# Designing a helical minibinder against an SLH domain-containing protein

This site asks a binder to cover greasy side chains while satisfying the polar groups among them. The target, an SLH domain-containing protein from Acidobacteriota, presents methionine, leucine, valine and aromatic residues on its helices, mixed with amides and lysines and bordered by loops carrying serines and aspartates. The binder is a 70-residue chain with two helices joined by a loop.

Target sequence: MPETPKEKLKKMTAWSSDPVLTEAEVDELLGQSSLMDAAGLGPLDEQWTPTYDLNAAAAAGWMIKAGRASELTEVDPPGSGIMTSQVFQNCLTLARVYRAKVRMSLSVR

Starting binder sequence: DDDDKREILRFIRRLIRFTNKIIQFLIKMLARRGDGDDDDEDEIIEDMIVIAQKINQQLIKLFKEVERSQ

The predicted pose of the binder on its target:
Amino acid sequence: MPETPKEKLKKMTAWSSDPVLTEAEVDELLGQSSLMDAAGLGPLDEQWTPTYDLNAAAAAGWMIKAGRASELTEVDPPGSGIMTSQVFQNCLTLARVYRAKVRMSLSVR
Amino acid sequence: DDDDKREILRFIRRLIRFTNKIIQFLIKMLARRGDGDDDDEDEIIEDMIVIAQKINQQLIKLFKEVERSQ
């Protein structure tokens, strides 16, 4: 069975791993990353072929997780500051990796 | 005993640091571009990152549980 764009985004963001993303947040990230399809149709057209910049959506998802990781560092620091800081830094780094992968060709000039 | 507890916590912290190094290595692999920009390879690396993060989560949870215990 082919993987849906939503299933792909869930994997790219490790949505079920702390800091988690909700189903609604994944839907919002996907919607915000909508692209015009090959026929030039946008998401408001009923004949639009769902087309997304998944790298942009994943970058945004990891930024949300980074913000949540920074909150965990503040709330629960019992000698674990390095460990929670590493979670935060990994989230930021993944956001930057996916941002760098954003493809200009998906937004045809 | 407190000495045993400290030794266990030290060991778990070492495992957390090791798992984080694996995660950082996988992130570096995912960051590669050019002709090696293969969606199948990226998917495998992404799967490995998901697994490594779950292990890291469980280790951090274990650390906190041991820290609270008597």

All structures and binding outcomes here come from computational prediction, and none is measured. Each step edits the template, meaning the best design so far, and is judged against it.

Step 1. The edits are N20E+R32P+D42G+F63M. In the starting binder, N20 hydrogen-bonds to target Q86 and N90, D42 forms a salt bridge with target K101, F63 rests against target M83, and R32 has no lasting contact. The variant is predicted to associate far less readily than the template and is dropped. No reliable bound arrangement emerges. Proline and glycine both tend to destabilize helices, a plausible cause, but no edit can be blamed individually.

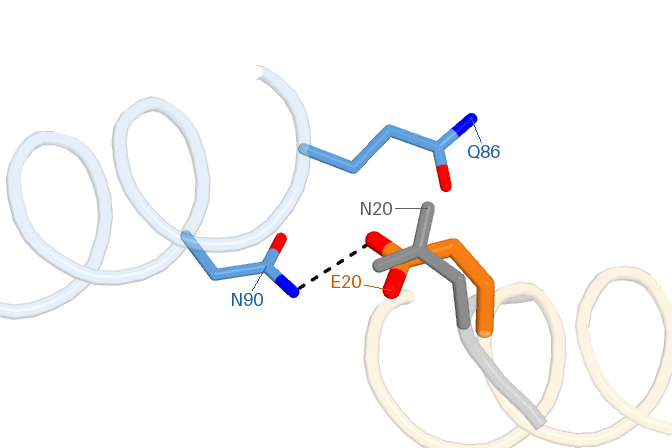
N20E is shown with target Q86 and N90, with the old side chain gray, the new one orange and target residues blue. In every panel, a dashed line is a polar contact in that particular model; a bond that most other predictions lack is treated as absent in the text.

Step 2. Next comes A31R+E46D+E67P. Binder A31 lies against target V97, E46 touches target M12 and hydrogen-bonds to target Y98, and E67 has no regular partner. Computed binding is much weaker, so the template stands. The complex cannot be placed with confidence. Arginine may crowd the valine, aspartate may fall short of the tyrosine, or proline may disturb the end of helix 2.

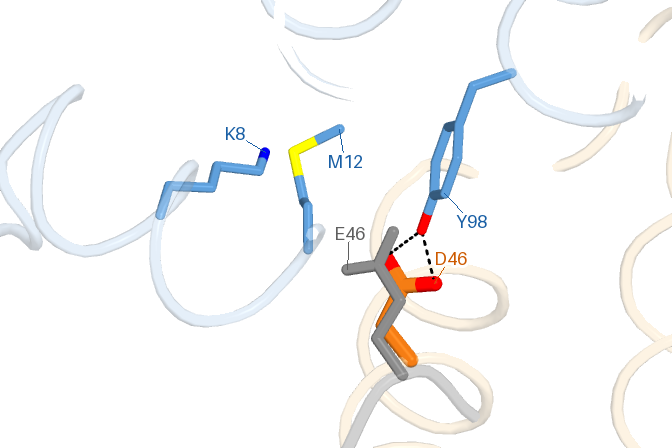
E46D is shown with target K8, M12 and Y98.

Step 3. D37Q changes a binder loop residue that makes no sustained contact with the target. With it installed, the design is predicted to be an essentially equivalent binder, and D37 stays. Glutamine finds no partner either, suggesting that this charge matters little to the interface.

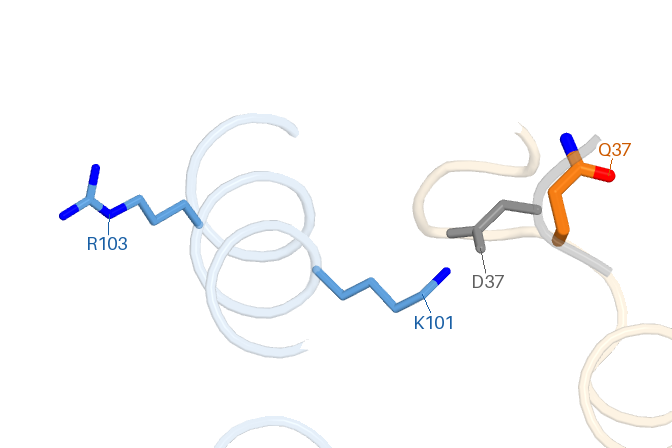
D37Q is shown with target K101 and R103.

Step 4. V50A shrinks a helix 2 residue that sits against A14 in a target loop. The predicted affinity exceeds that of the template, and the variant takes its place. Alanine keeps the contact with target A14. Elsewhere, binder E46 settles against target Y98, while binder D47 loses its salt bridge to target K11. A smaller side chain probably lets the helix sit more comfortably against the loop, and alanine is also a better helix former than valine.

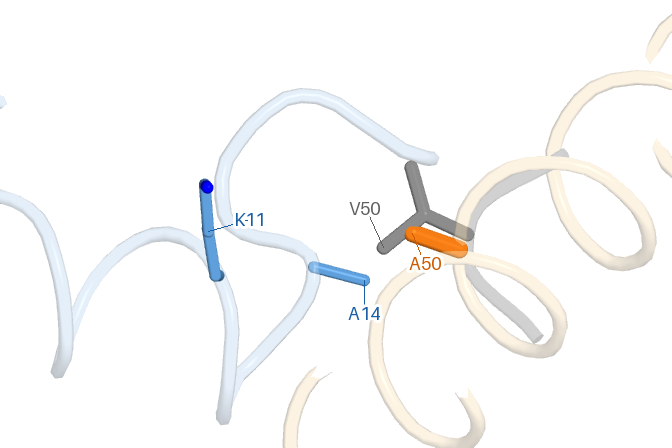
V50A is shown with target K11 and A14.

Step 5. L30Y alters a helix 1 leucine that nestles against target V97, Y98 and K101, with a backbone hydrogen bond to that lysine. The variant shows a large loss of predicted affinity and is set aside. It has no dependable docked position. The likely difficulty is that a long, rigid ring ending in a hydroxyl cannot use the space that suits leucine.

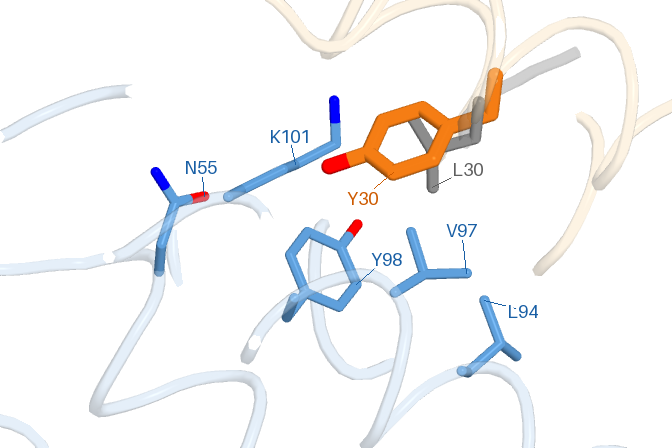
L30Y is overlaid on the template's pose, with target L94, V97, Y98 and K101.

Step 6. The edits are R33E+D35L+E43R+E46T. Binder loop residues R33 and D35 have no stable contacts. E43 pairs with target K11 while lying near the like-charged target E3, and E46 engages target M12 and Y98. The set is expected to weaken the complex greatly and is not kept. E33 grazes target K101, and L35 meets target M104. R43 now pairs with target E3 but faces the positive K11, while T46 only brushes target K11, M12 and Y98, without the hydrogen bond. The losses at 43 and 46 plausibly outweigh the new contacts, though their shares cannot be separated.

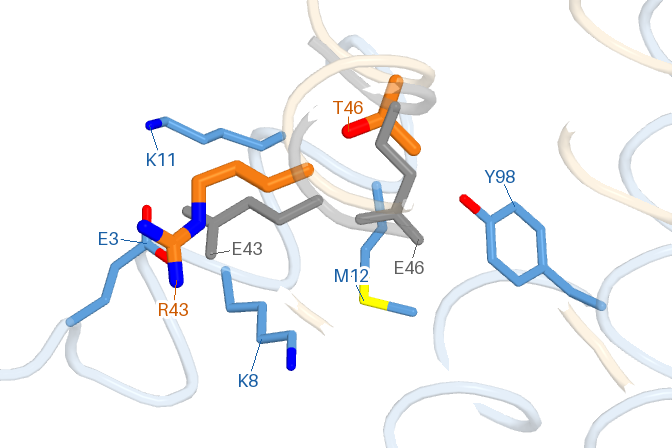
E43R+E46T is shown with target E3, K11, M12 and Y98.

Step 7. I27L swaps isomers on helix 1, where isoleucine fits against target N90 and L94. The variant is predicted to associate much less readily, so I27 remains. No convincing complex forms in the model. Since size and hydrophobicity hardly change, shape is the likely issue: isoleucine branches right beside the backbone, and leucine one carbon farther out.

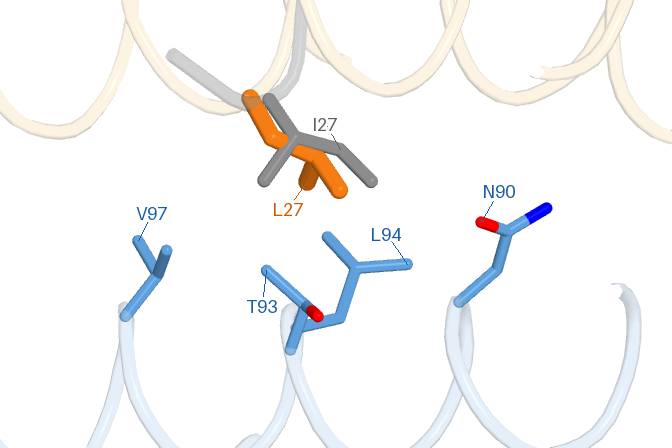
I27L is shown with target N90, T93, L94 and V97.

Step 8. Here the edits are N20S+L30Y+A50D. Binder N20 contacts target Q86 and hydrogen-bonds to target N90, L30 lies against target V97, Y98 and K101, and A50 meets target A14. Computed binding is far weaker, and the template is retained. The binding geometry is unresolved. L30Y had this effect alone, so we learn little about serine at 20 or aspartate at 50.

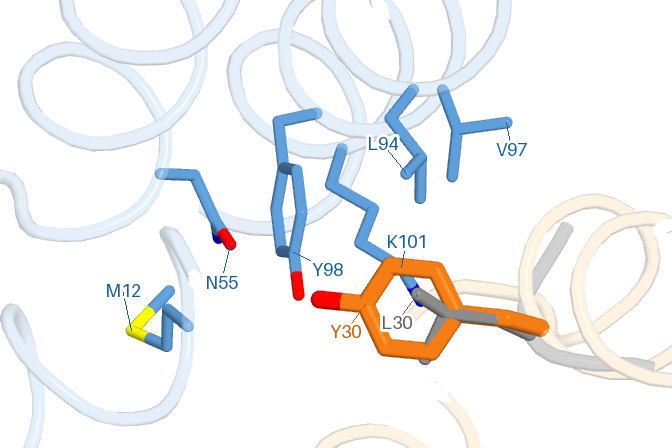
L30Y is superimposed on the template's pose, with target M12, V97, Y98 and K101.

Step 9. E67L replaces a glutamate near the end of helix 2 that has no steady target partner. With leucine installed, the design is predicted to be a superior binder and becomes the template. L67 rests on P77 in a target loop, although binder E46 loses its packing against target Y98. Proline's ring offers a nonpolar surface, and covering it with leucine probably extends the interface.

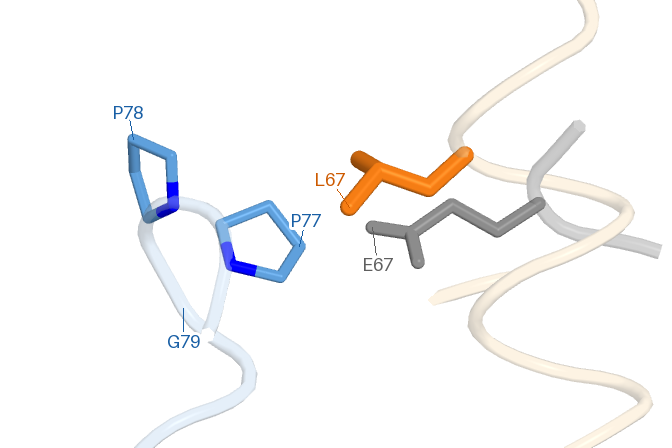
E67L is shown with target P77, P78 and G79.

Step 10. N20D puts a charge on the binder residue that touches target Q86 and hydrogen-bonds to target N90. The predicted affinity roughly equals the template's, and N20 stays. Aspartate preserves both interactions, presumably because it has asparagine's shape and can still accept a hydrogen bond. Binder N56 gains a hydrogen bond to target Q86, while binder D42 loses its salt bridge to target K101.

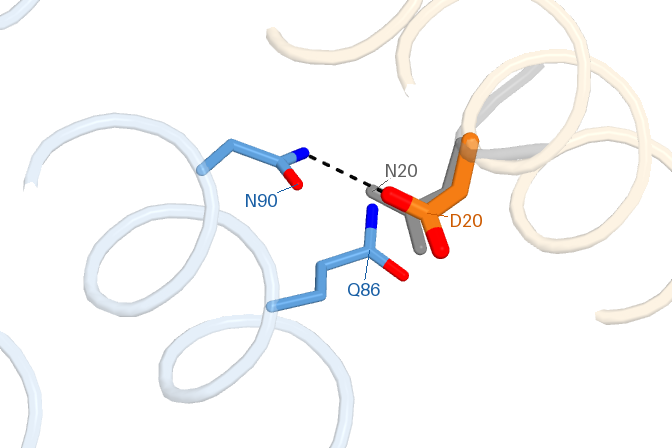
N20D is shown with target Q86 and N90.

Step 11. The edits are D38S+Q53M+N56Q. Binder D38 is a loop residue without lasting contacts, while on helix 2, Q53 leans on target W62 and N56 just reaches target V87. The variant gains predicted affinity, and all three edits are carried forward. S38 remains free, M53 lies against target W62, and Q56 lightly touches target Q86, V87 and N90. The D42 salt bridge to target K101 and the L67 contact with target P77 drop out. Methionine's flexible, nonpolar chain should suit a tryptophan ring better than an amide does, but its contribution is not isolated.

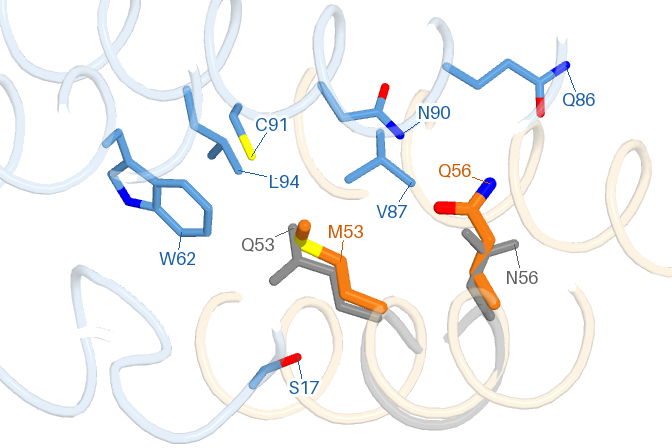
Q53M+N56Q is shown with target W62, Q86, V87 and N90.

Step 12. F63W enlarges the helix 2 ring that sits on target M83. It is expected to leave the strength of the complex about the same, so F63 stays. Tryptophan reaches target G79 and S80 as well as M83, and binder K54 gains a hydrogen bond to target S16. There appears to be room for a larger ring, but extra contact need not improve the prediction.

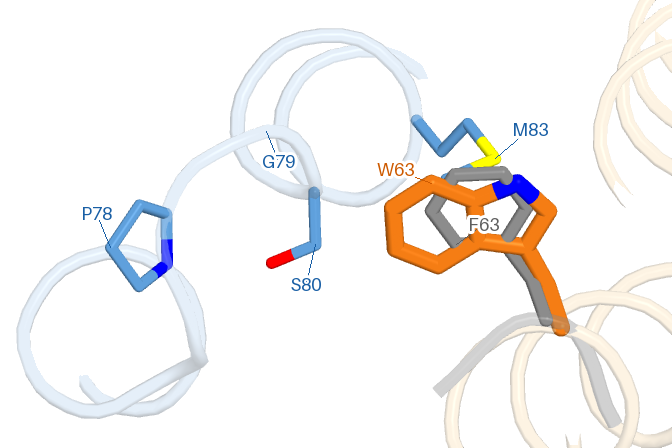
F63W is shown with target G79, S80 and M83.

Step 13. R68T shortens a residue at the end of helix 2 that only skims target P77. The variant is predicted to associate about as readily as the template and is not adopted. Threonine makes no persistent contact, which suggests that arginine's glancing touch contributes little.

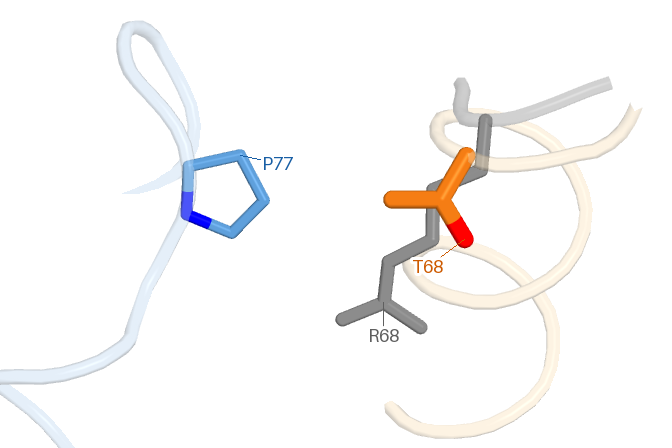
R68T is shown with target P77.

Step 14. Next is I16V+N20D+D35G. Binder I16 contacts target M83, N20 engages target Q86 and N90, and D35 grazes target M104. Computed binding is essentially unaltered, leaving the template in place. V16 and D20 keep their predecessors' contacts, G35 has none, and binder L67 regains target P77. The conservative helix 1 substitutions seem to preserve the local fit.

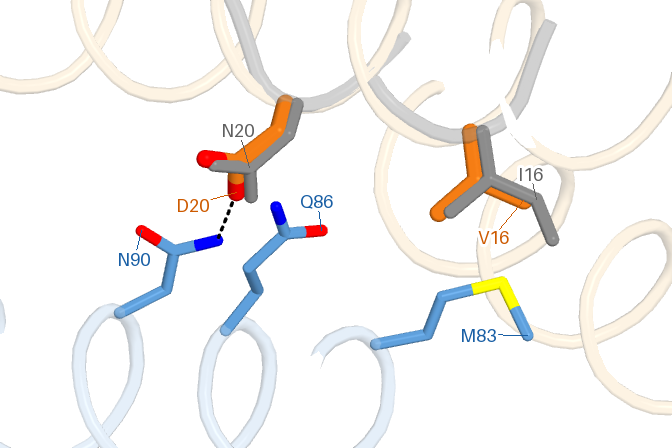
N20D+I16V is shown with target M83, Q86 and N90.

Step 15. The edits are R13K+I16V+E43P. Binder R13 hydrogen-bonds to the backbone of target G79, I16 touches target M83, and E43 lies against target K11 in a salt bridge, close to target E3. With these installed, the design is predicted to be a comparable binder, and none is kept. K13 and V16 both meet target M83, while P43 scarcely touches K11. Binder D47 takes over the packing and salt bridge with target K11, and binder K54 hydrogen-bonds to target S16. This handover between acids may explain why losing E43 is tolerated.

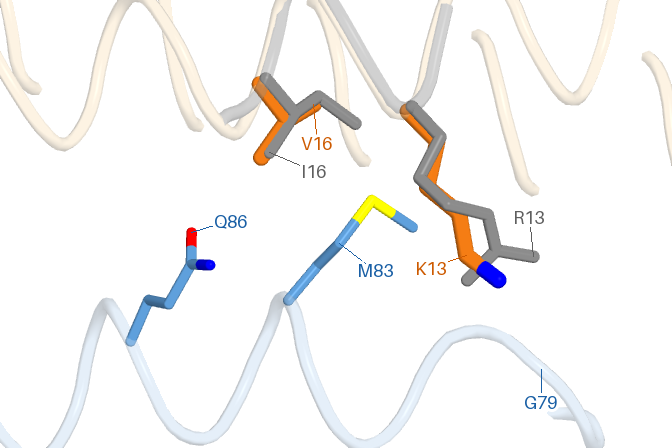
I16V+R13K is shown with target G79, M83 and Q86.

Step 16. I16V+I23V+K54R changes binder residues that rest on target M83, N90 and S17, respectively. The predicted affinity about equals that of the template, which stands. Both valines hold their contacts, but R54 only brushes target S17. Binder Q56 gains a hydrogen bond to target N90, and L67 touches target P77. The two isoleucines seem able to spare a carbon, though offsetting effects are possible.

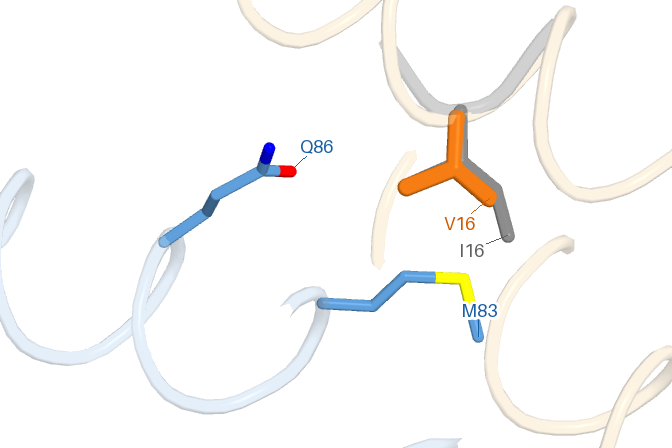
I16V is shown with target M83 and Q86.

Step 17. I27W replaces the binder isoleucine lying against target N90 and L94. The variant loses predicted affinity and is dropped. Tryptophan contacts target T93, L94 and V97 but leaves N90, while binder L30 gains packing on target K101 and L67 on target P77. Because leucine fares even worse here, bulk alone is an unlikely explanation. Isoleucine's particular shape appears to matter.

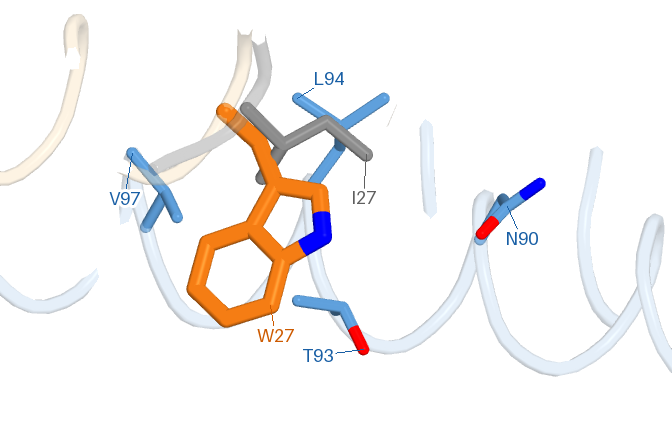
I27W is shown with target N90, T93, L94 and V97.

Step 18. The edits are I16V+R17D+K54Q+Q57S. Binder I16 touches target M83, R17 barely reaches target Q86, K54 rests on target S17, and Q57 lies against target D18, hydrogen-bonding to its backbone. The set is expected to strengthen the complex and becomes the template. V16 keeps its contact, and D17 hydrogen-bonds to target Q86. Q54 stays on target S17 and bonds to the backbone of D18, while S57 touches and hydrogen-bonds to that same aspartate. Binder R13 also gains packing on target M83, and L67 on target P77. Better-matched hydrogen bonds are a plausible reason, though no single edit can be credited.

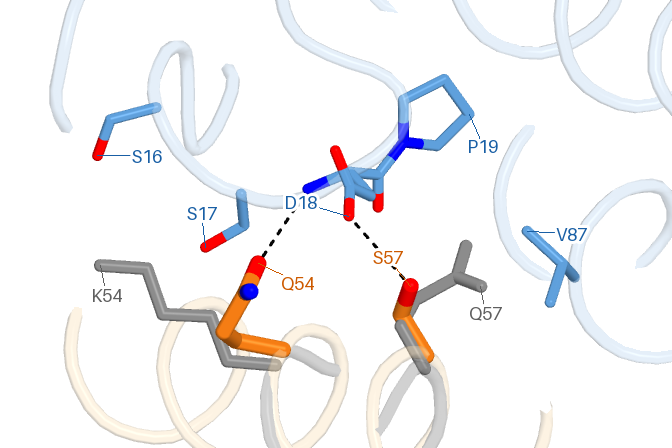
Q57S+K54Q is shown with target S16, S17 and D18.

The best design overall is the template after step 18, carrying I16V+R17D+D38S+V50A+Q53M+K54Q+N56Q+Q57S+E67L. It is predicted to bind far better than the starting design, with a confidently modelled interface.

Final binder sequence: DDDDKREILRFIRRLVDFTNKIIQFLIKMLARRGDGDSDDEDEIIEDMIAIAMQIQSQLIKLFKEVLRSQ

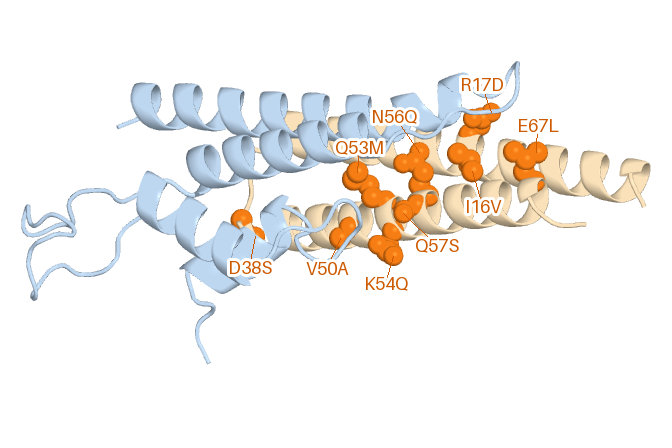
The whole final complex is shown with the target pale blue, the binder pale orange and side chains that differ from the start as orange spheres.

Against this target, the predictions favor precisely shaped nonpolar residues on helix 1: isoleucine at binder position 27, against target N90 and L94, and leucine at 30, against target V97 and Y98. Target M83 is covered by isoleucine or valine at binder 16 and phenylalanine or tryptophan at 63. On helix 2, the clearest predicted gains come from a small alanine at 50, facing target A14, and leucine at 67, near target P77, although that contact comes and goes. Methionine at 53, on target W62, has support only as part of a group.

Around these contacts, the predictions favor matched polar groups. Asparagine or aspartate at binder 20 serves target N90, and the best design uses aspartate at 17 and glutamine at 56 for target Q86, with glutamine at 54 and serine at 57 for the target's S17 and D18 loop. It also keeps acids facing target K8 and K11, and glutamate at binder 46 reaching target Y98. Binder positions 37 and 68 seem to matter little.

The predictions argue against leucine or tryptophan at binder 27 and tyrosine at 30. Shortening binder E46, placing arginine at 31 or 43, and putting proline at 32 or 67 also call for caution, although these appear only in combinations.